# Side-chain changes in a minibinder against serine acetyltransferase

The target was a bacterial serine acetyltransferase.

Target sequence: MINAIHFYRIARWLYLHHIPILPKFIQLVIFIVYNCNIPYKANIGKGSFFNHAGMGVLINPHVSIGENTKIGNNCSIVGQGPYKNAPIIGNHVYIGPGAVIQGPVVIDDNVIIAPNCVVTKSVPQYAIVAGVPAKIIGDVRKLDYDIFKNESWNDNIHPYLENQEIH

Starting binder sequence: MDLERLREELMKEYKKVRKAWRELIESPEYREYAGPPDPPPGTEAYEVNQKAKELRELLVELADLMNEVDELRERVEALERRS

Structure prediction before any mutation:
Amino acid sequence: MINAIHFYRIARWLYLHHIPILPKFIQLVIFIVYNCNIPYKANIGKGSFFNHAGMGVLINPHVSIGENTKIGNNCSIVGQGPYKNAPIIGNHVYIGPGAVIQGPVVIDDNVIIAPNCVVTKSVPQYAIVAGVPAKIIGDVRKLDYDIFKNESWNDNIHPYLENQEIH
Amino acid sequence: MDLERLREELMKEYKKVRKAWRELIESPEYREYAGPPDPPPGTEAYEVNQKAKELRELLVELADLMNEVDELRERVEALERRS
């Protein structure tokens, strides 16, 4: 299945080049096909990717997501009302399936957000957070594996720090 | 300045603006407003919210510039491989 990120990138490009109607149409197609809301007005950095093609993901139009971040299925990245500032997500963040990130918060670079975690406060760099409400349970630099490798089924285990454009 | 250095400088500015945005949204003036989505004009909350919106727009512009630099780097690299 084609990842929803590719259709988002097309819609975003059209939006930035002031082409009317098509960005909205593509967003509607993404909504129907993937049962998700990935607005062309949201900013999603290079190399970021939706696990399971983006199924069930809900993103506020004012969200900014950095580079090389993975977003699990059924995640909600939302503000508190349409006119309030929405979350800013950093680079190289792993967002586990079913996680909720709500409100004006910053998720710093190289964070892991566990499945079904509810994040309502900013998360510092390198933190692993879990639970409802989210609490820091570890440090990603101590992991002996890299959860960002989509090639995990090729049996290579890589230390997390191997992806070291963390700055 | 080459394209790689420009990309690095844009990323540095992006992170600096992101930090400034975080400081605004964590400020007492912003957090104590519990009213409708947009505060009324003439309030401190309105001014802080407007600044936060401006910083978000700058983040988007910096991200878009970084994408343009990346596209240029790819085009230059492709031309160099064919020469």

All structures and outcomes here were predicted by computer, and none was tested in the laboratory.

## 1. E26H

E26H, in the binder's first helix, came out behind the starting design in the prediction, so the start remained the reference. Glu26 had hydrogen-bonded to the target's Ser122, whereas the histidine design could not be placed reliably on the target. Histidine can also form hydrogen bonds, but its stiff, mostly neutral ring may have been a poor substitute for a flexible carboxylate.

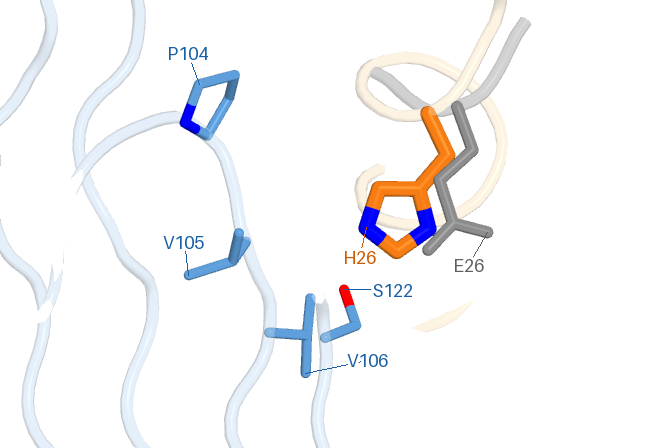
E26H laid onto the earlier design's pose, with the old side chain in gray, the new one in orange and target residues Pro104, Val105, Val106 and Ser122 in blue. Dashes in these pictures mark polar contacts in a single prediction; only those that persist from model to model count as bonds in the text.

## 2. A52L

With A52L in the third helix, the design came out behind the reference. Ala52 had only grazed the target's Asn85, and leucine left the binder's placement uncertain. A residue with little contact does not necessarily have room to grow, and the branched side chain may have crowded this loop.

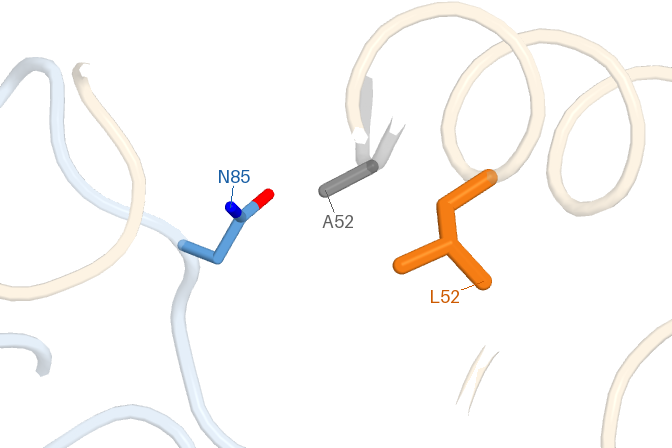
A52L overlaid on the earlier pose, beside target Asn85.

## 3. W21Q

The first-helix mutation W21Q fell behind in the prediction. Trp21 had lain against the target's Asn85, Ile88, Pro104 and Val106, and with glutamine no dependable arrangement emerged. This largely nonpolar patch probably suited a broad ring better than a flexible, polar amide.

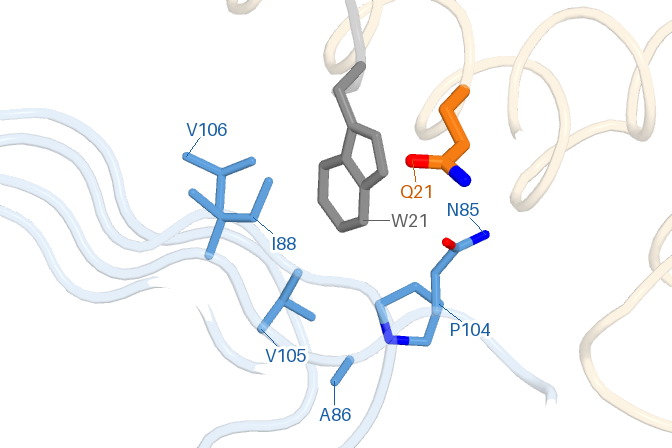
W21Q on the earlier pose, with target residues including Asn85, Ile88, Pro104 and Val106.

## 4. N67F

N67F, in the third helix, came out ahead and became the reference. Asn67 had made only glancing contact with the target's Lys46, whereas Phe67 settled against Trp13 and Leu16 on a target helix. The binder's Glu71 also gained a hydrogen bond to that tryptophan. Covering nonpolar surface with a phenyl ring was the likely benefit.

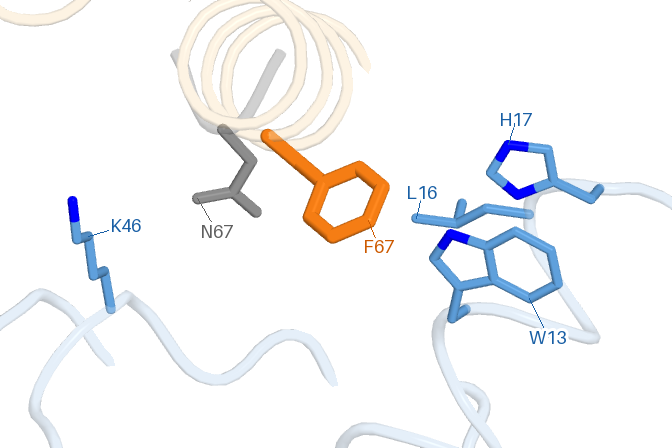
N67F with target Trp13, Leu16, His17 and Lys46.

## 5. M11A

Adding M11A to the first helix put the design behind the new reference. Met11 had rested against the target's Glu67, and the alanine design had no trustworthy placement. Even a charged residue offers methylene groups for packing, and alanine was probably too short to reach them.

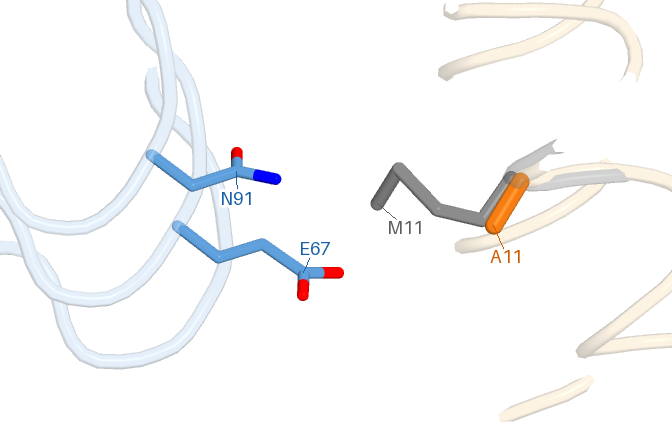
M11A with target Glu67 and Asn91.

## 6. E71L

E71L, in the third helix, came out about level with the reference and was not kept. Leucine gave up the hydrogen bond from Glu71 to the target's Trp13 and merely brushed that residue and its neighbour His17. The bond from binder Tyr14 to target Ser64 also disappeared, suggesting that neither bond was essential.

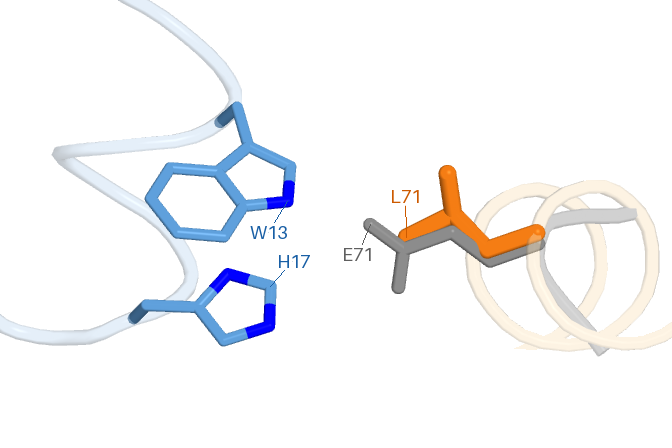
E71L beside target Trp13 and His17.

## 7. A63S

The prediction put A63S, in the third helix, ahead, making N67F+A63S the reference. Ala63 had scarcely met the target's Asn43, but serine hydrogen-bonded to it. Adding a polar partner with little extra bulk plausibly explained the gain. It came despite the loss of contacts from binder Tyr14, Ile25 and Pro36 to target Ser64, Val105 and Pro82, respectively.

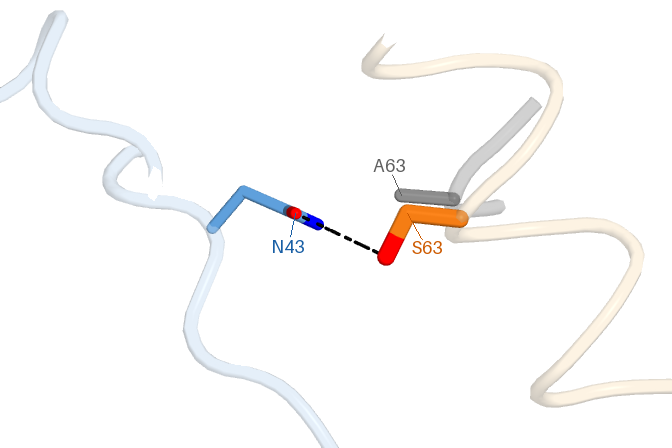
A63S beside target Asn43.

## 8. K15G

K15G, in the first helix, came out far behind. Lys15 had formed a salt bridge with the target's Asp109, and with glycine the complex could not be modelled with confidence. Glycine both removes the charge and tends to destabilize helices, so either effect could have contributed.

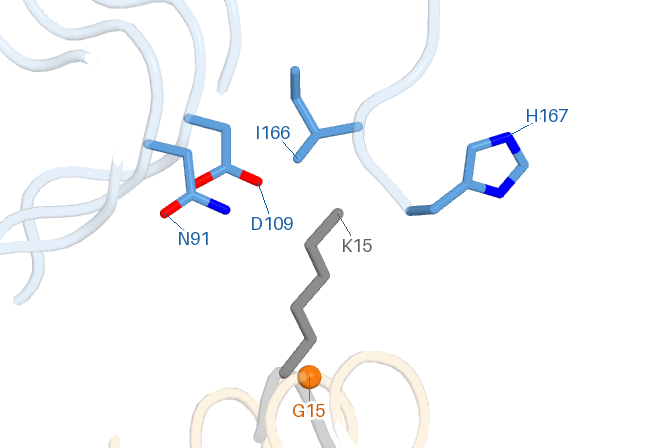
K15G overlaid on the earlier pose, with target Asn91, Asp109, Ile166 and His167.

## 9. W21Y

With W21Y in the first helix, the design came out far ahead in the prediction, and N67F+A63S+W21Y became the reference. Tyr21 kept tryptophan's contacts with the target's Asn85, Ile88 and Val106, but not Pro104. Elsewhere, binder Tyr14 regained its bond to target Ser64, binder Ile25 returned to target Val105, and binder Glu26 gained a hydrogen bond to the backbone of target Ser122.

Read alongside W21Q, this suggested that the patch favored an aromatic ring, and that the smaller ring let the rest of the helix sit better.

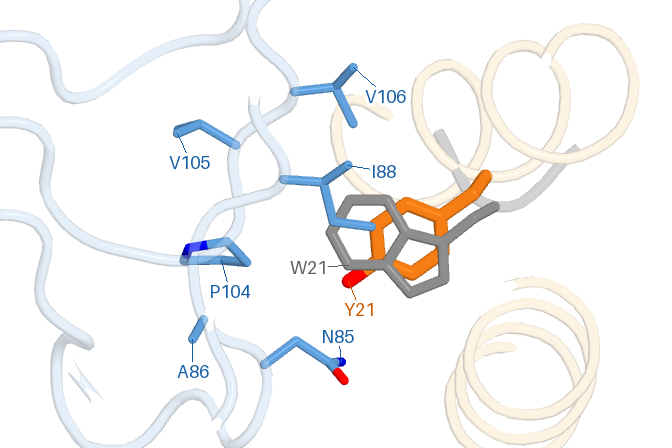
W21Y among target residues including Asn85, Ile88, Pro104 and Val106.

## 10. V60N

The third-helix mutation V60N finished roughly even with the reference and was set aside. Val60 had made no consistent contact, and asparagine only skimmed the target's Ser64, which lost its bond to binder Tyr14. Placing a polar group near a possible partner was apparently not enough to help.

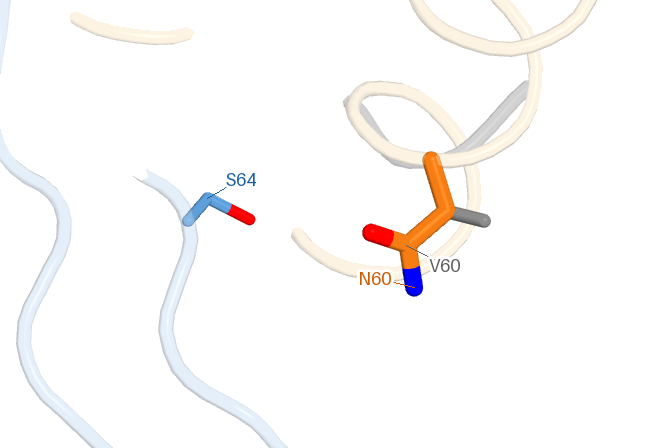
V60N near target Ser64.

## 11. K19R

K19R, in the first helix, came out neither ahead nor behind, and the reference stood. Neither lysine nor arginine engaged the target steadily. The swap also preserved the positive charge, so it probably changed little at the interface.

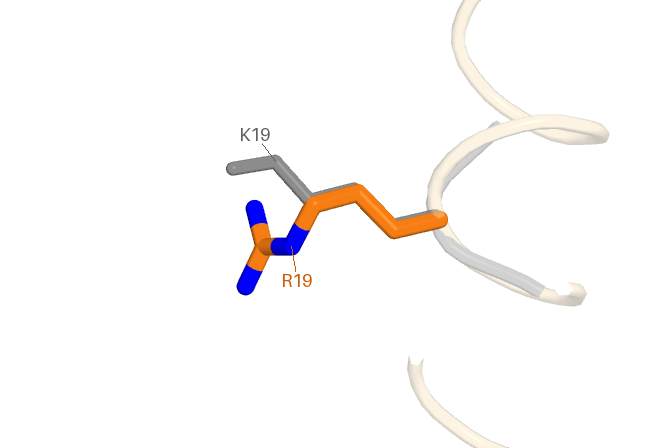
K19R, with no target residue close enough to be drawn.

## 12. R56M

R56M, in the third helix, landed far behind in the prediction. Arg56 had hydrogen-bonded to the backbone of the target's His62 and Ala86 while leaning on its Ile88. With methionine, the binder's position became uncertain. Methionine offers a long nonpolar chain but no side-chain hydrogen-bond donors, which pointed to those backbone bonds as the important loss.

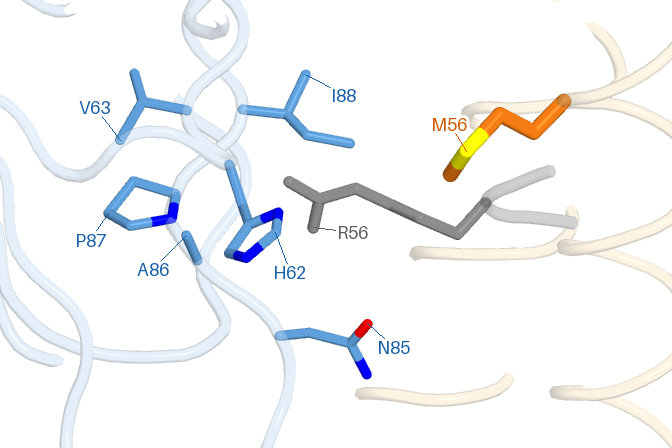
R56M on the earlier pose, with target residues including His62, Ala86 and Ile88.

## 13. R18L

The design carrying R18L in the first helix came out far behind. Leucine preserved the packing of Arg18 against the target's Ile88 and Val106 but lost its salt bridges to target Asp108 and Asp109. Contacts from binder Met11, Tyr14 and Phe67 to target Glu67, Ser64 and His17, respectively, also vanished. The charge pairing may therefore have helped hold the wider interface in register.

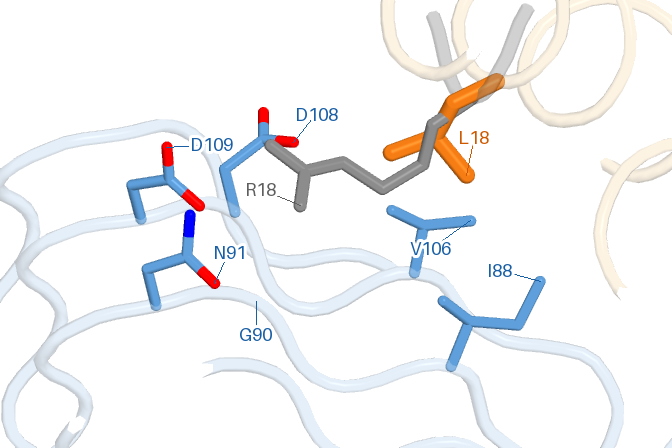
R18L with target residues including Ile88, Val106, Asp108 and Asp109.

## 14. A34L

A34L, in a binder loop, came out about level and was not carried forward. Ala34 had lightly touched the target's Pro82, while leucine found no lasting contact. The extra nonpolar bulk seemingly had nothing to cover.

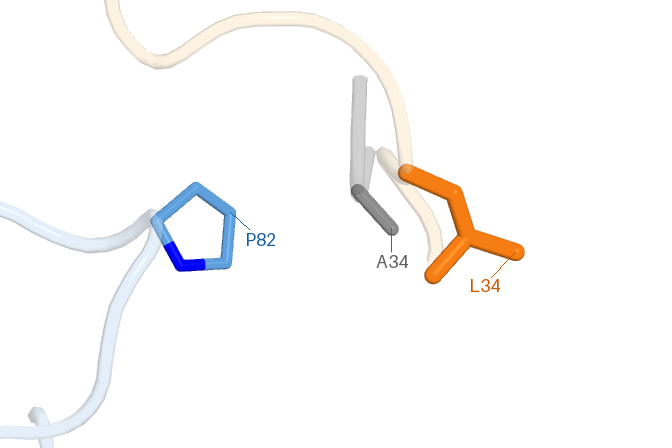
A34L near target Pro82.

## 15. R56F

R56F, in the third helix, left the design far behind the reference. Where Arg56 had bonded to the target backbone at His62 and Ala86, phenylalanine gave no convincing complex. A rigid ring had now fared like flexible methionine, strengthening the inference that this site needed arginine's donors or charge as well as packing against target Ile88.

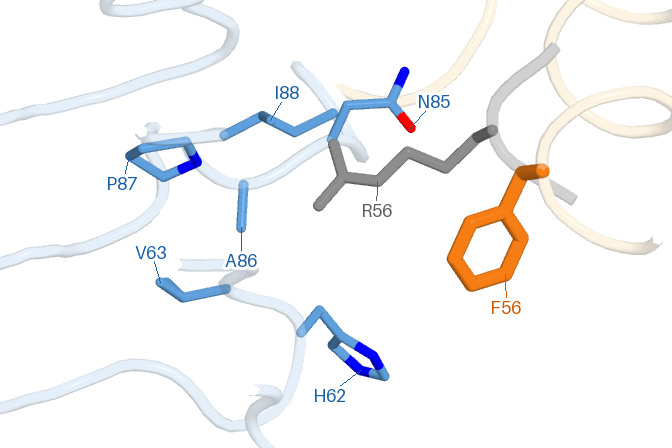
R56F overlaid on the earlier pose, with target residues including His62, Ala86 and Ile88.

## 16. F67K

In the prediction, the third-helix mutation F67K came out far behind. Phe67 had covered the target's Trp13, Leu16 and His17, and the lysine design could not be positioned with any certainty. Together with the earlier comparison against asparagine, this suggested that the patch preferred a nonpolar ring to a polar or charged group.

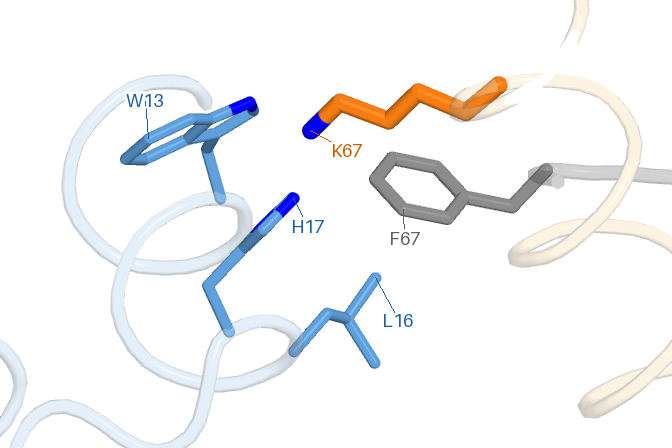
F67K on the earlier pose, with target Trp13, Leu16 and His17.

## The best design

Design 9, carrying W21Y+A63S+N67F, was the best overall. It came out far ahead of the start, with a confidently predicted interface.

Final binder sequence: MDLERLREELMKEYKKVRKAYRELIESPEYREYAGPPDPPPGTEAYEVNQKAKELRELLVELSDLMFEVDELRERVEALERRS

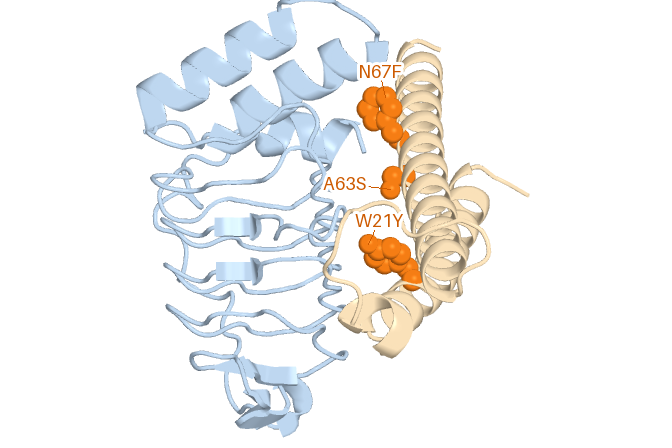
The whole final complex, with the target in pale blue, the binder in pale orange and side chains that differ from the start as orange spheres.

## What this target wanted from a binder

The predictions favored aromatic side chains at two binder sites. At position 21, against the target's Asn85, Ile88 and Val106, tyrosine did far better than tryptophan. At position 67, phenylalanine suited the target's Trp13, Leu16 and His17.

They also favored well-matched polar groups: binder Lys15 and Arg18 facing the target's acidic Asp108 and Asp109 loop, and binder Arg56 reaching the target backbone at His62 and Ala86. Support came from a small hydroxyl at binder position 63 for target Asn43, glutamate at 26 for target Ser122, and methionine's long chain at 11 for target Glu67.

The predictions argued most strongly against trading the binder's Lys15, Arg18 or Arg56 for the uncharged residues tried, or placing lysine at 67. Glutamine at 21, histidine at 26, alanine at 11 and leucine at 52 were also disfavored. Mutations at binder positions 19, 34, 60 and 71 made little difference, and the bond from binder Tyr14 came and went without consistently tracking the outcome, so a visible contact was not always one worth protecting.